# Substitutions in a minibinder against urease subunit gamma

The target is the gamma subunit of an actinomycete urease, the enzyme that hydrolyzes urea. Its binding site combines a largely nonpolar helical surface with a neighboring strand.

Target sequence: MLLTPHEQDRLLLSYAAELARRRRARGLRLNHPEAVAILTDHILEGARDGRSVAELMASGRDVLGRDDVMEGVPEMLDDVQVEATFPDGTKLVTVHHPIA

Starting minibinder, 93 residues: SEPKYVLLLMPNLDDDDDPDNYGNYTLFLFDYETKKIIRAKNGGELTKEELEKALKKQKKLYKKFVEDPDEYEVEIIFAQINIRALKEALAAQ

Here is the predicted structure of the unmutated complex.
Amino acid sequence: MLLTPHEQDRLLLSYAAELARRRRARGLRLNHPEAVAILTDHILEGARDGRSVAELMASGRDVLGRDDVMEGVPEMLDDVQVEATFPDGTKLVTVHHPIA
Amino acid sequence: SEPKYVLLLMPNLDDDDDPDNYGNYTLFLFDYETKKIIRAKNGGELTKEELEKALKKQKKLYKKFVEDPDEYEVEIIFAQINIRALKEALAAQ
């Protein structure tokens, strides 16, 4: 049985986040795509856990610090927008300046 | 039910094609139903010409990424999502 496009994308995004977390755990500073993968997965998993949009907008700013990423990455990330499925429906979550 | 969009993290369309200057990305959303790609910031739909340019650029970068897959593991994953979405959007034109 084949996965739908969105199931494939969700699986790939989850794997990207796991790779980025492994690099972070080794003490490596993350590049731009690695940071986005972790932030995106945080929002997607939090939505499945039933956390609110407001809660995830706030917690998304606590996921990565400047020391977790390569120089310049915080300034590249103005907003991260993720459409996530909550128990009560699909909603857009926007985290503004996720790495202060 | 199924999500409407997936986030696409694509190379900036306005940057040079120099793979060594690849460092900036732009966020887009792919609509699974309409097959359209829109800019996350303002909702602006990518034109056919922009889709063709983005696909060509992403394929070019993908070839570089697979030469050093341990370095570019995450970029390869985003590139695979981007290439599928770009091909679907172009086919729907």
């Amino acid at each position: 049985m084949l996965l739908t496009p969105h199931e494939q994308d969700r699986l790939l995004l989850s794997y990207a986040a796991e790779l980025a977390r492994r690099r972070r755990a080794r003490g490596l500073r993350l590049n731009h795509p690695e940071a986005v993968a972790i932030l995106t997965d945080h929002i997607l998993e939090g939505a499945r856990d039933g956390r609110s949009v407001a809660e995830l907008m706030a917690s998304g700013r606590d996921v990565l610090g400047r020391d977790d990423v390569m120089e310049g990455v915080p300034e590249m990330l103005d907003d991260v927008q993720v459409e996530a499925t909550f128990p009560d429906g699909t909603k857009l979550v926007t985290v503004h300046h996720p790495i202060a | 039910s199924e999500p409407k969009y997936v986030l696409l993290l694509m190379p900036n369309l306005d940057d040079d094609d120099d793979p060594d200057n690849y460092g900036n990305y732009t966020l887009f959303l792919f609509d699974y139903e309409t097959k359209k790609i829109i800019r996350a910031k303002n909702g602006g739909e990518l034109t056919k010409e922009e889709l063709e340019k983005a696909l060509k650029k992403q394929k070019k970068l993908y070839k570089k990424f697979v030469e050093d897959p341990d370095e570019y593991e995450v970029e390869i994953i985003f590139a695979q999502i981007n290439i599928r979405a770009l091909k679907e959007a172009l086919a729907a034109q």

All structures and binding effects described here are computed, and none has been measured.

In the starting model, the binder's second helix lies across target L12, L13, A16, L19, P33 and A37, while its N-terminal stretch meets target H6, D9 and E83. Each candidate makes one substitution in the best design so far.

## Candidate 1: E52K

E52K is expected to leave the complex about as stable as before. Binder position 52 sits in the first helix, where neither glutamate nor lysine keeps up a contact with the target. A hydrogen bond appears elsewhere, between binder S1 and target T90, but brings no clear benefit. The starting design stays.

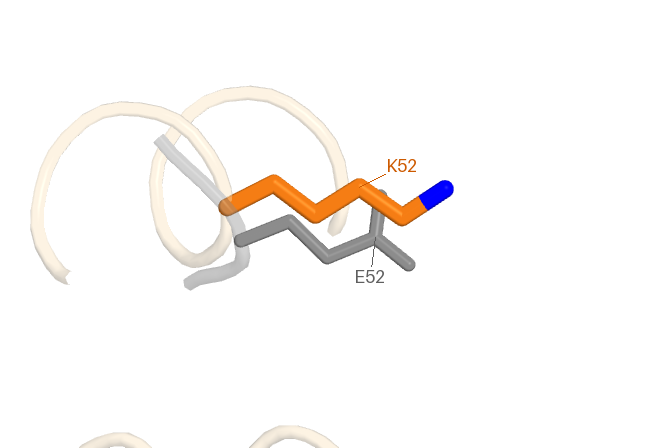
E52K, with the old side chain in gray and the new one in orange; target residues, blue in these close-ups, are too distant to be drawn here. In every panel, a dashed line is a polar contact in that particular model; the text counts only contacts that most of the models share.

## Candidate 2: Q80D

For mutant Q80D, predicted binding is greatly diminished. Binder Q80, in the second helix, only grazes target L12, yet with aspartate the binder cannot be placed reliably on the target.

Such a faint contact does not explain the loss. Aspartate is a poor helix former and holds its charge near the backbone, so it may disturb the helix or sit badly beside the target's leucine. Q80 stays.

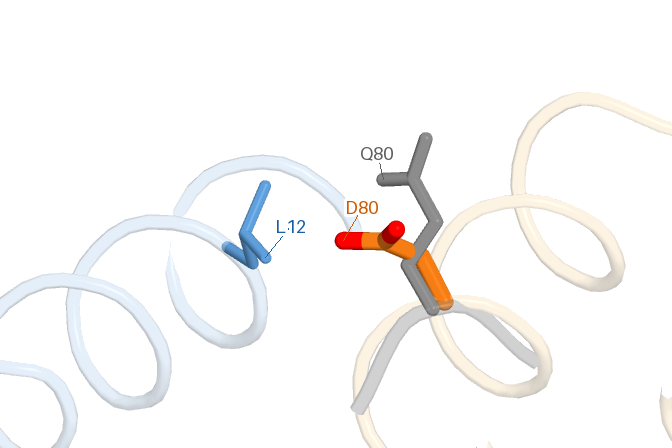
Binder Q80D beside target L12.

## Candidate 3: Y25W

The Y25W change seems to help predicted binding. On the binder's second strand, tyrosine rests against target H32 and P33. Tryptophan keeps the P33 contact, and nearby binder Y22 gains one with target M76.

Aromatic faces pair well with proline rings, so the larger indole may cover target P33 better, or it may help by shifting the adjoining binder loop. Y25W is carried forward.

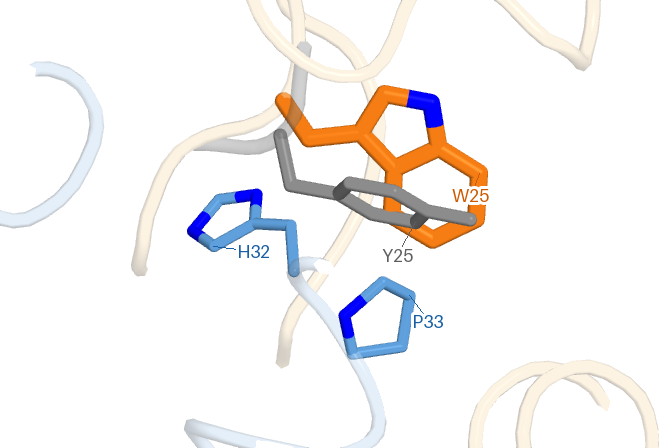
Binder Y25W with target H32 and P33.

## Candidate 4: Y32W

In silico, the Y32W variant's affinity falls far below that of the best design so far. Binder Y32, a loop residue, lies against target P5, H6 and D9 and hydrogen-bonds to D9. Tryptophan holds no lasting contact there, and binder Y22 also comes away from target N31, H32 and P33.

The indole probably cannot reproduce both the fit of the tyrosine ring and the reach of its hydroxyl. New contacts elsewhere, including binder L7 with target T40, do not compensate. Y32 stays.

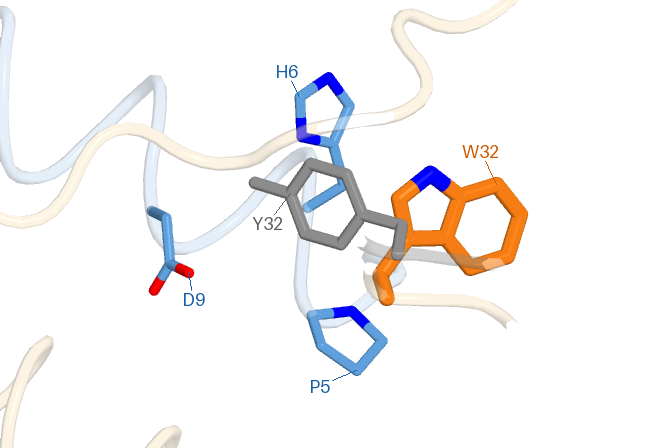
Binder Y32W with target P5, H6 and D9.

## Candidate 5: I81H

I81H is expected to weaken the complex severely. From the second helix, binder I81 nestles against target L12 and L13. Histidine keeps L12, loses L13 and hydrogen-bonds to target D9, while binder Y32 loses its own bond to D9. Binder E75 also ends up near the like-charged target E34.

My reading is that the new hydrogen bond merely replaces an existing one, at the price of putting a polar ring on a leucine patch. I81 stays.

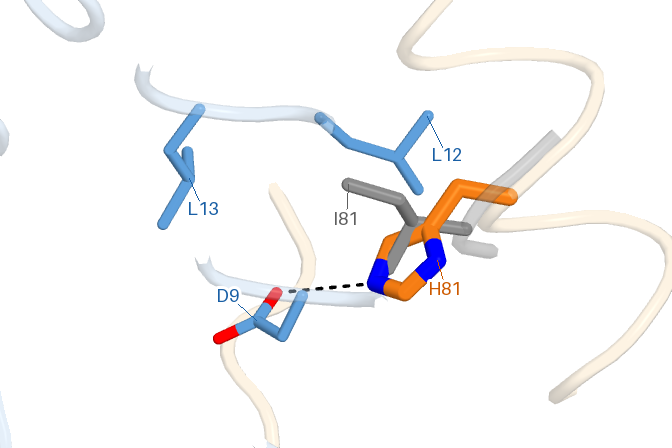
Binder I81H with target D9, L12 and L13.

## Candidate 6: E75F

For mutant E75F, modelled binding is diminished. Binder E75, in the second helix, hydrogen-bonds to target N31 and leans on P33. Phenylalanine touches both but cannot form that bond, and binder Y22 loses its packing against target N31, H32 and P33.

Added nonpolar surface appears to be a poor exchange for the arrangement glutamate supports here. The substitution is dropped.

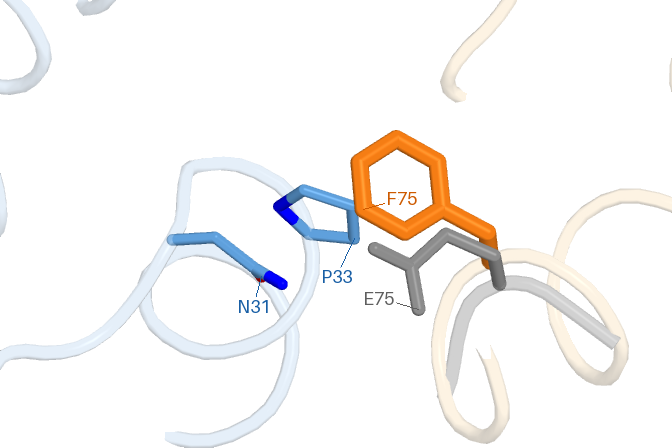
Binder E75F with target N31 and P33.

## Candidate 7: F78K

The F78K change seems to hurt predicted binding badly. Binder F78 projects from the second helix onto target L13, P33, V36 and A37. With lysine, the model finds no trustworthy bound arrangement.

These target side chains are all nonpolar. Lysine likely gives up the ring's broad packing surface and asks the patch to bury a charge it cannot satisfy. F78 stays.

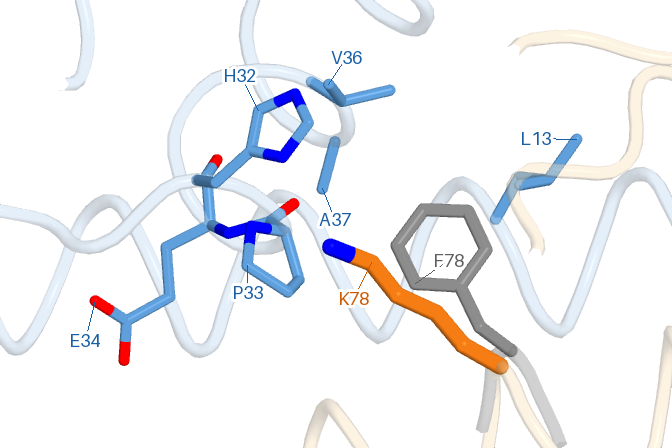
The F78K variant laid onto the earlier design's pose, with target L13, H32, P33, E34, V36 and A37.

## Candidate 8: E52K with W25 present

In silico, affinity declines when E52K is added to the best design so far, which now carries W25. Again, neither side chain at this first-helix position engages the target. Elsewhere, binder Y22 loses target H32 and M76, while binder I81 gains target D9.

No direct contact explains why this outcome differs from the earlier one, so I would be cautious about any mechanism. E52 stays.

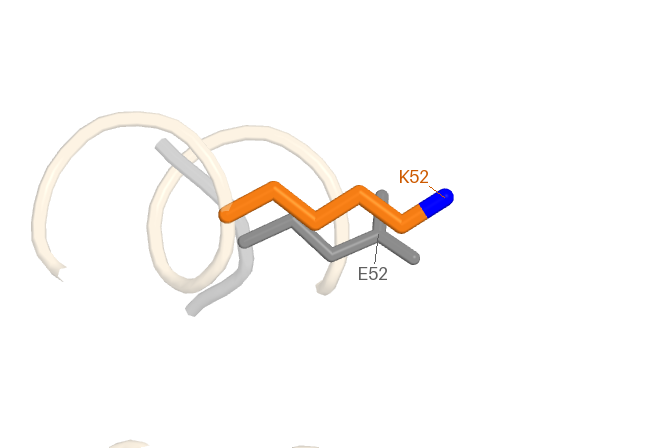
Binder E52K, with no target residue near enough to show.

## Candidate 9: L27Q

L27Q is expected to strengthen the complex. On the binder's second strand, leucine only brushes target V36, D79 and V80. Glutamine hydrogen-bonds to the backbone of target D79 and Q81. Binder A40 also gains a backbone hydrogen bond to target Q81, although binder Y22 lets go of target M76.

An exposed strand backbone offers polar groups that leucine cannot use. Glutamine's amide both donates and accepts hydrogen bonds, which plausibly accounts for the gain. L27Q is carried forward with Y25W.

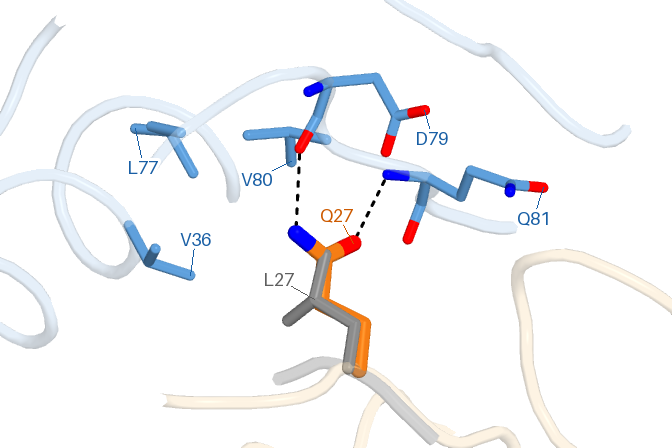
Binder L27Q with target V36, L77, D79, V80 and Q81.

## Candidate 10: Y5H

For mutant Y5H, predicted binding is preserved. Binder Y5, on the first strand, lies against target E83 and makes a backbone hydrogen bond to it. Histidine keeps these interactions and adds a side-chain hydrogen bond to the same glutamate.

The extra bond may do little more than replace bonds to water, while the backbone interaction is available to either residue. Y5 stays.

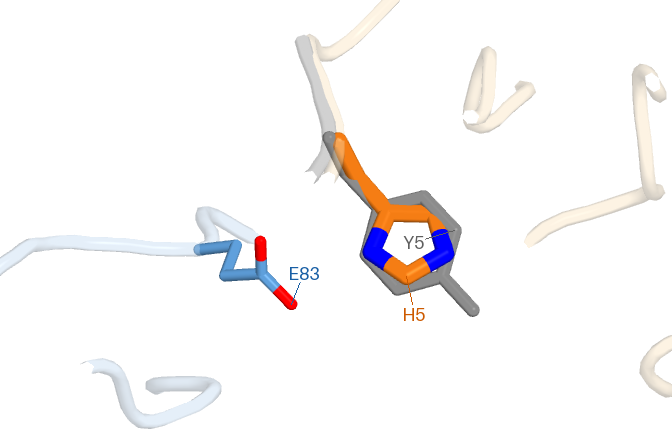
Binder Y5H beside target E83.

## Candidate 11: G23P

The G23P change seems to improve computed binding. Binder G23, in the loop before the second strand, is only just within reach of target M76, and proline has no persistent target contact.

The contacts therefore do not explain the gain. Glycine is very flexible and proline restricts the backbone, so the loop may be held closer to its bound shape. G23P joins Y25W and L27Q in the best design so far.

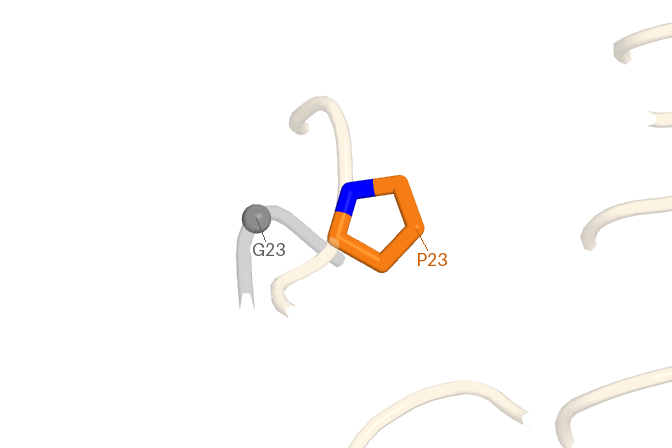
Binder G23P, with no target residue close enough to draw.

## Candidate 12: E75H

In silico, the E75H variant's affinity declines relative to the best design so far. Histidine remains against target P33 but loses glutamate's hydrogen bond to target N31. Binder Y22, which by now also hydrogen-bonds to target N31, loses that bond too.

Being polar is apparently not enough at this helix position, and the effect seems to extend to the binder's loop. E75 stays.

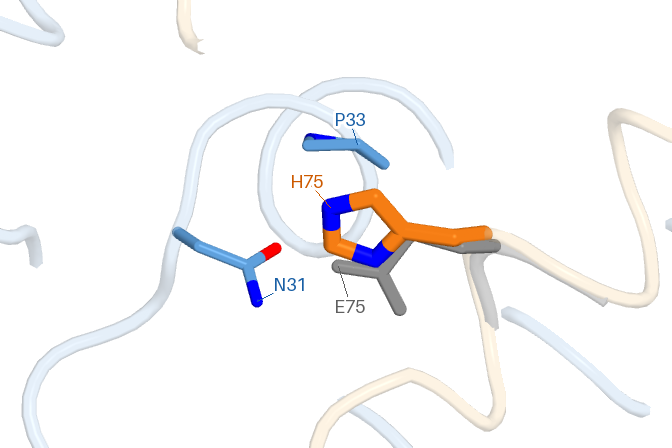
Binder E75H with target N31 and P33.

## Candidate 13: V74F

V74F is expected to weaken the complex greatly. Binder V74, in the second helix, fits against target A16, P33 and E34. Phenylalanine spreads over target A16, L19, A20, R23, E34 and A37, but both it and binder E75 lose touch with target P33.

The ring is probably too large for valine's space and displaces the helix. Neither the wider contact nor a new salt bridge from binder E73 to target R23 rescues it. V74 stays.

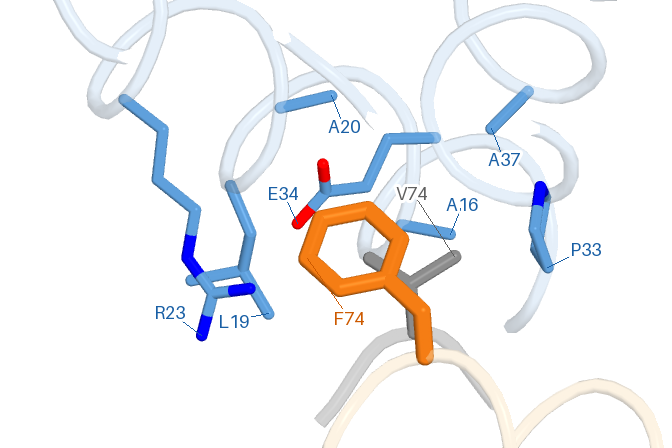
Binder V74F with target A16, L19, A20, R23, P33, E34 and A37.

## Candidate 14: I77V

For mutant I77V, modelled binding is essentially preserved. At this second-helix position, valine meets target L12, Y15 and A16 just as isoleucine does, and binder V74 picks up target L19.

The patch seems to tolerate a slightly smaller side chain that remains branched and nonpolar. With no clear gain, I77 stays.

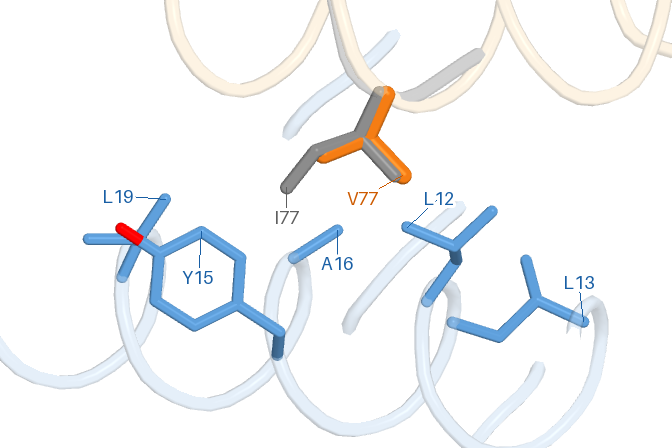
Binder I77V with target L12, L13, Y15, A16 and L19.

## Candidate 15: E73M

The E73M change seems to do little to predicted binding. Both glutamate and methionine reach from the binder's second helix to rest on target L19.

That contact likely uses the hydrocarbon stretch the two side chains share, with little dependence on the charge. E73 stays.

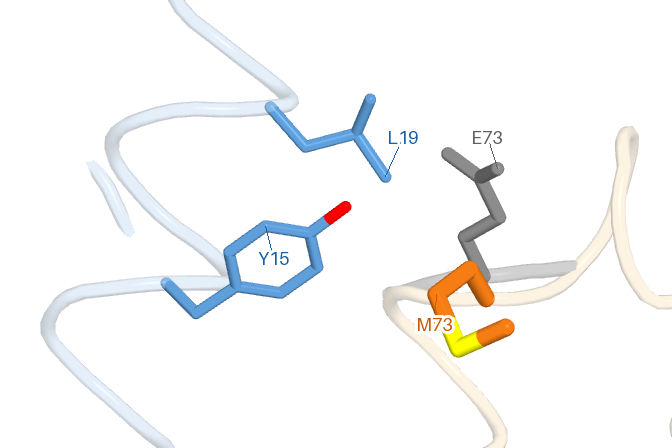
Binder E73M with target Y15 and L19.

## Candidate 16: E75N

In silico, the E75N variant's affinity drops below that of the best design so far. Asparagine keeps both the hydrogen bond to target N31 and the contact with P33. However, binder Y22 loses its bond to target N31, and binder I81 leaves target D9. Gains elsewhere, including a salt bridge from binder E71 to target R23, do not make up the difference.

A bond from position 75 to target N31 is thus not sufficient. Phenylalanine, histidine and asparagine all remove the negative charge and all disrupt binder Y22's contact with N31, suggesting that glutamate's charge or reach supports the wider arrangement. E75 stays.

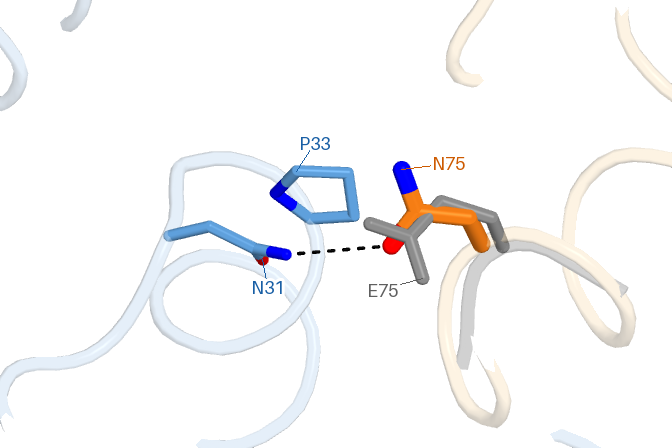
Binder E75N with target N31 and P33.

## Candidate 17: S1G

S1G is expected to leave the strength of the complex about unchanged. At the binder's N-terminus, serine and glycine both only skim target T85 and T90, so the hydroxyl probably contributes little. S1 stays.

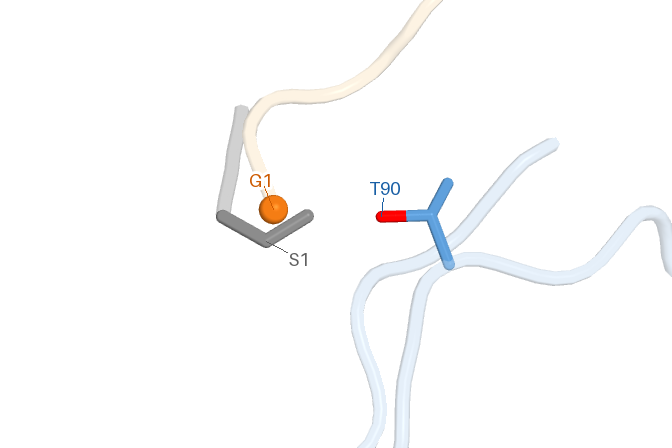
Binder S1G near target T90.

## Candidate 18: S1Y

For mutant S1Y, computed binding holds at about the same level. Tyrosine exchanges serine's glancing approach to target T85 and T90 for packing against target P87.

Chain ends tend to be mobile, and holding this one in place may cost as much as the contact returns. The substitution is not kept.

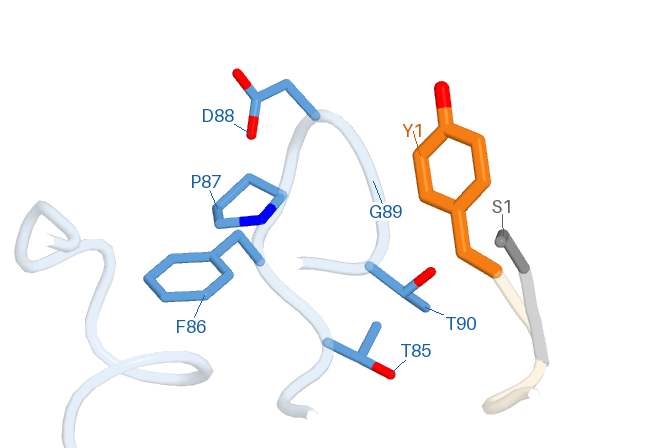
Binder S1Y with target residues T85 through T90.

## Candidate 19: V74R

The V74R change seems to hurt predicted binding severely. Where valine sits against target A16, P33 and E34, arginine leaves the binder without a dependable placement.

Target E34 might look like a salt-bridge partner, but a long, charged side chain would first have to fit. Together with V74F, this suggests that size is limiting at binder position 74. V74 stays.

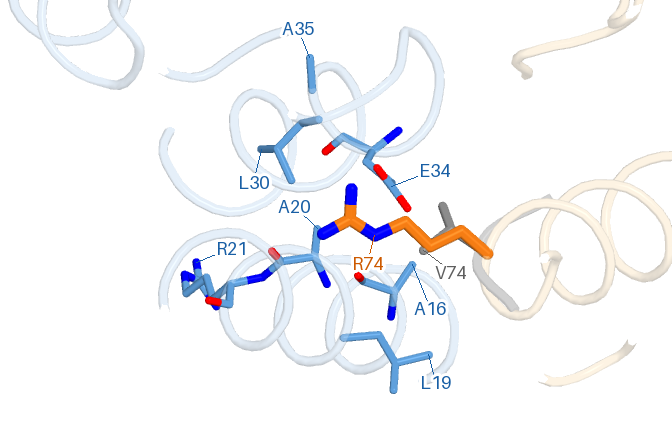
The V74R variant laid onto the earlier design's pose, with target A16, L19, A20, R21, L30, E34 and A35.

## The resulting design

The best design overall is candidate 11, which carries G23P, Y25W and L27Q. It is predicted to bind far better than the starting design, and its interface is modelled with confidence.

Final sequence: SEPKYVLLLMPNLDDDDDPDNYPNWTQFLFDYETKKIIRAKNGGELTKEELEKALKKQKKLYKKFVEDPDEYEVEIIFAQINIRALKEALAAQ

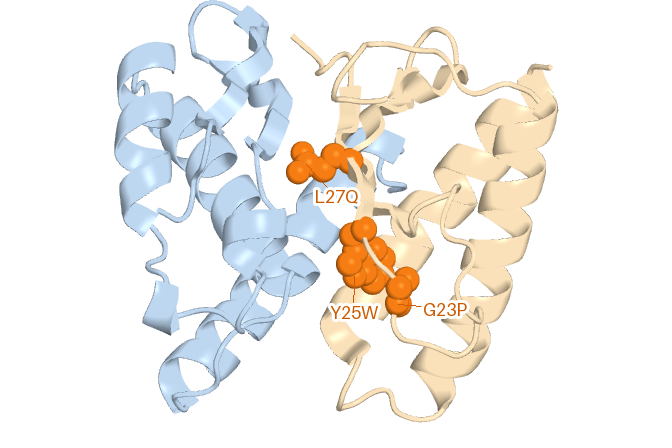
The final complex, with the target in pale blue, the binder in pale orange and the side chains that differ from the start as orange spheres.

## What this target wants from a binder

The predictions favor a closely fitted nonpolar helix face against the target's helices. That means a small side chain at binder 74 for target A16 and P33, isoleucine or valine at 77 for target L12 and Y15, phenylalanine at 78 for target L13, P33 and A37, and isoleucine at 81 for target L12 and L13.

Around that core, they favor particular polar partners: binder Y32 for target D9, binder E75 for target N31, and binder Q27 for the backbone of target D79 and Q81. They also prefer tryptophan at binder 25, which covers target H32 and P33 in the final model, and proline at binder 23, possibly for loop stiffness. The final model retains backbone hydrogen bonds from binder K4 and Y5 to target E83, as well as a salt bridge from binder R84 to target D9, though no candidate tests their removal.

Binder positions 1, 5 and 73 tolerate the substitutions tried without clear benefit, while lysine at 52 is neutral or harmful depending on the design it enters. In the binder, the predictions argue against bulk at 74, lysine at 78, aspartate at 80, histidine at 81, tryptophan at 32 and every tested replacement of E75, even where the change creates new contacts.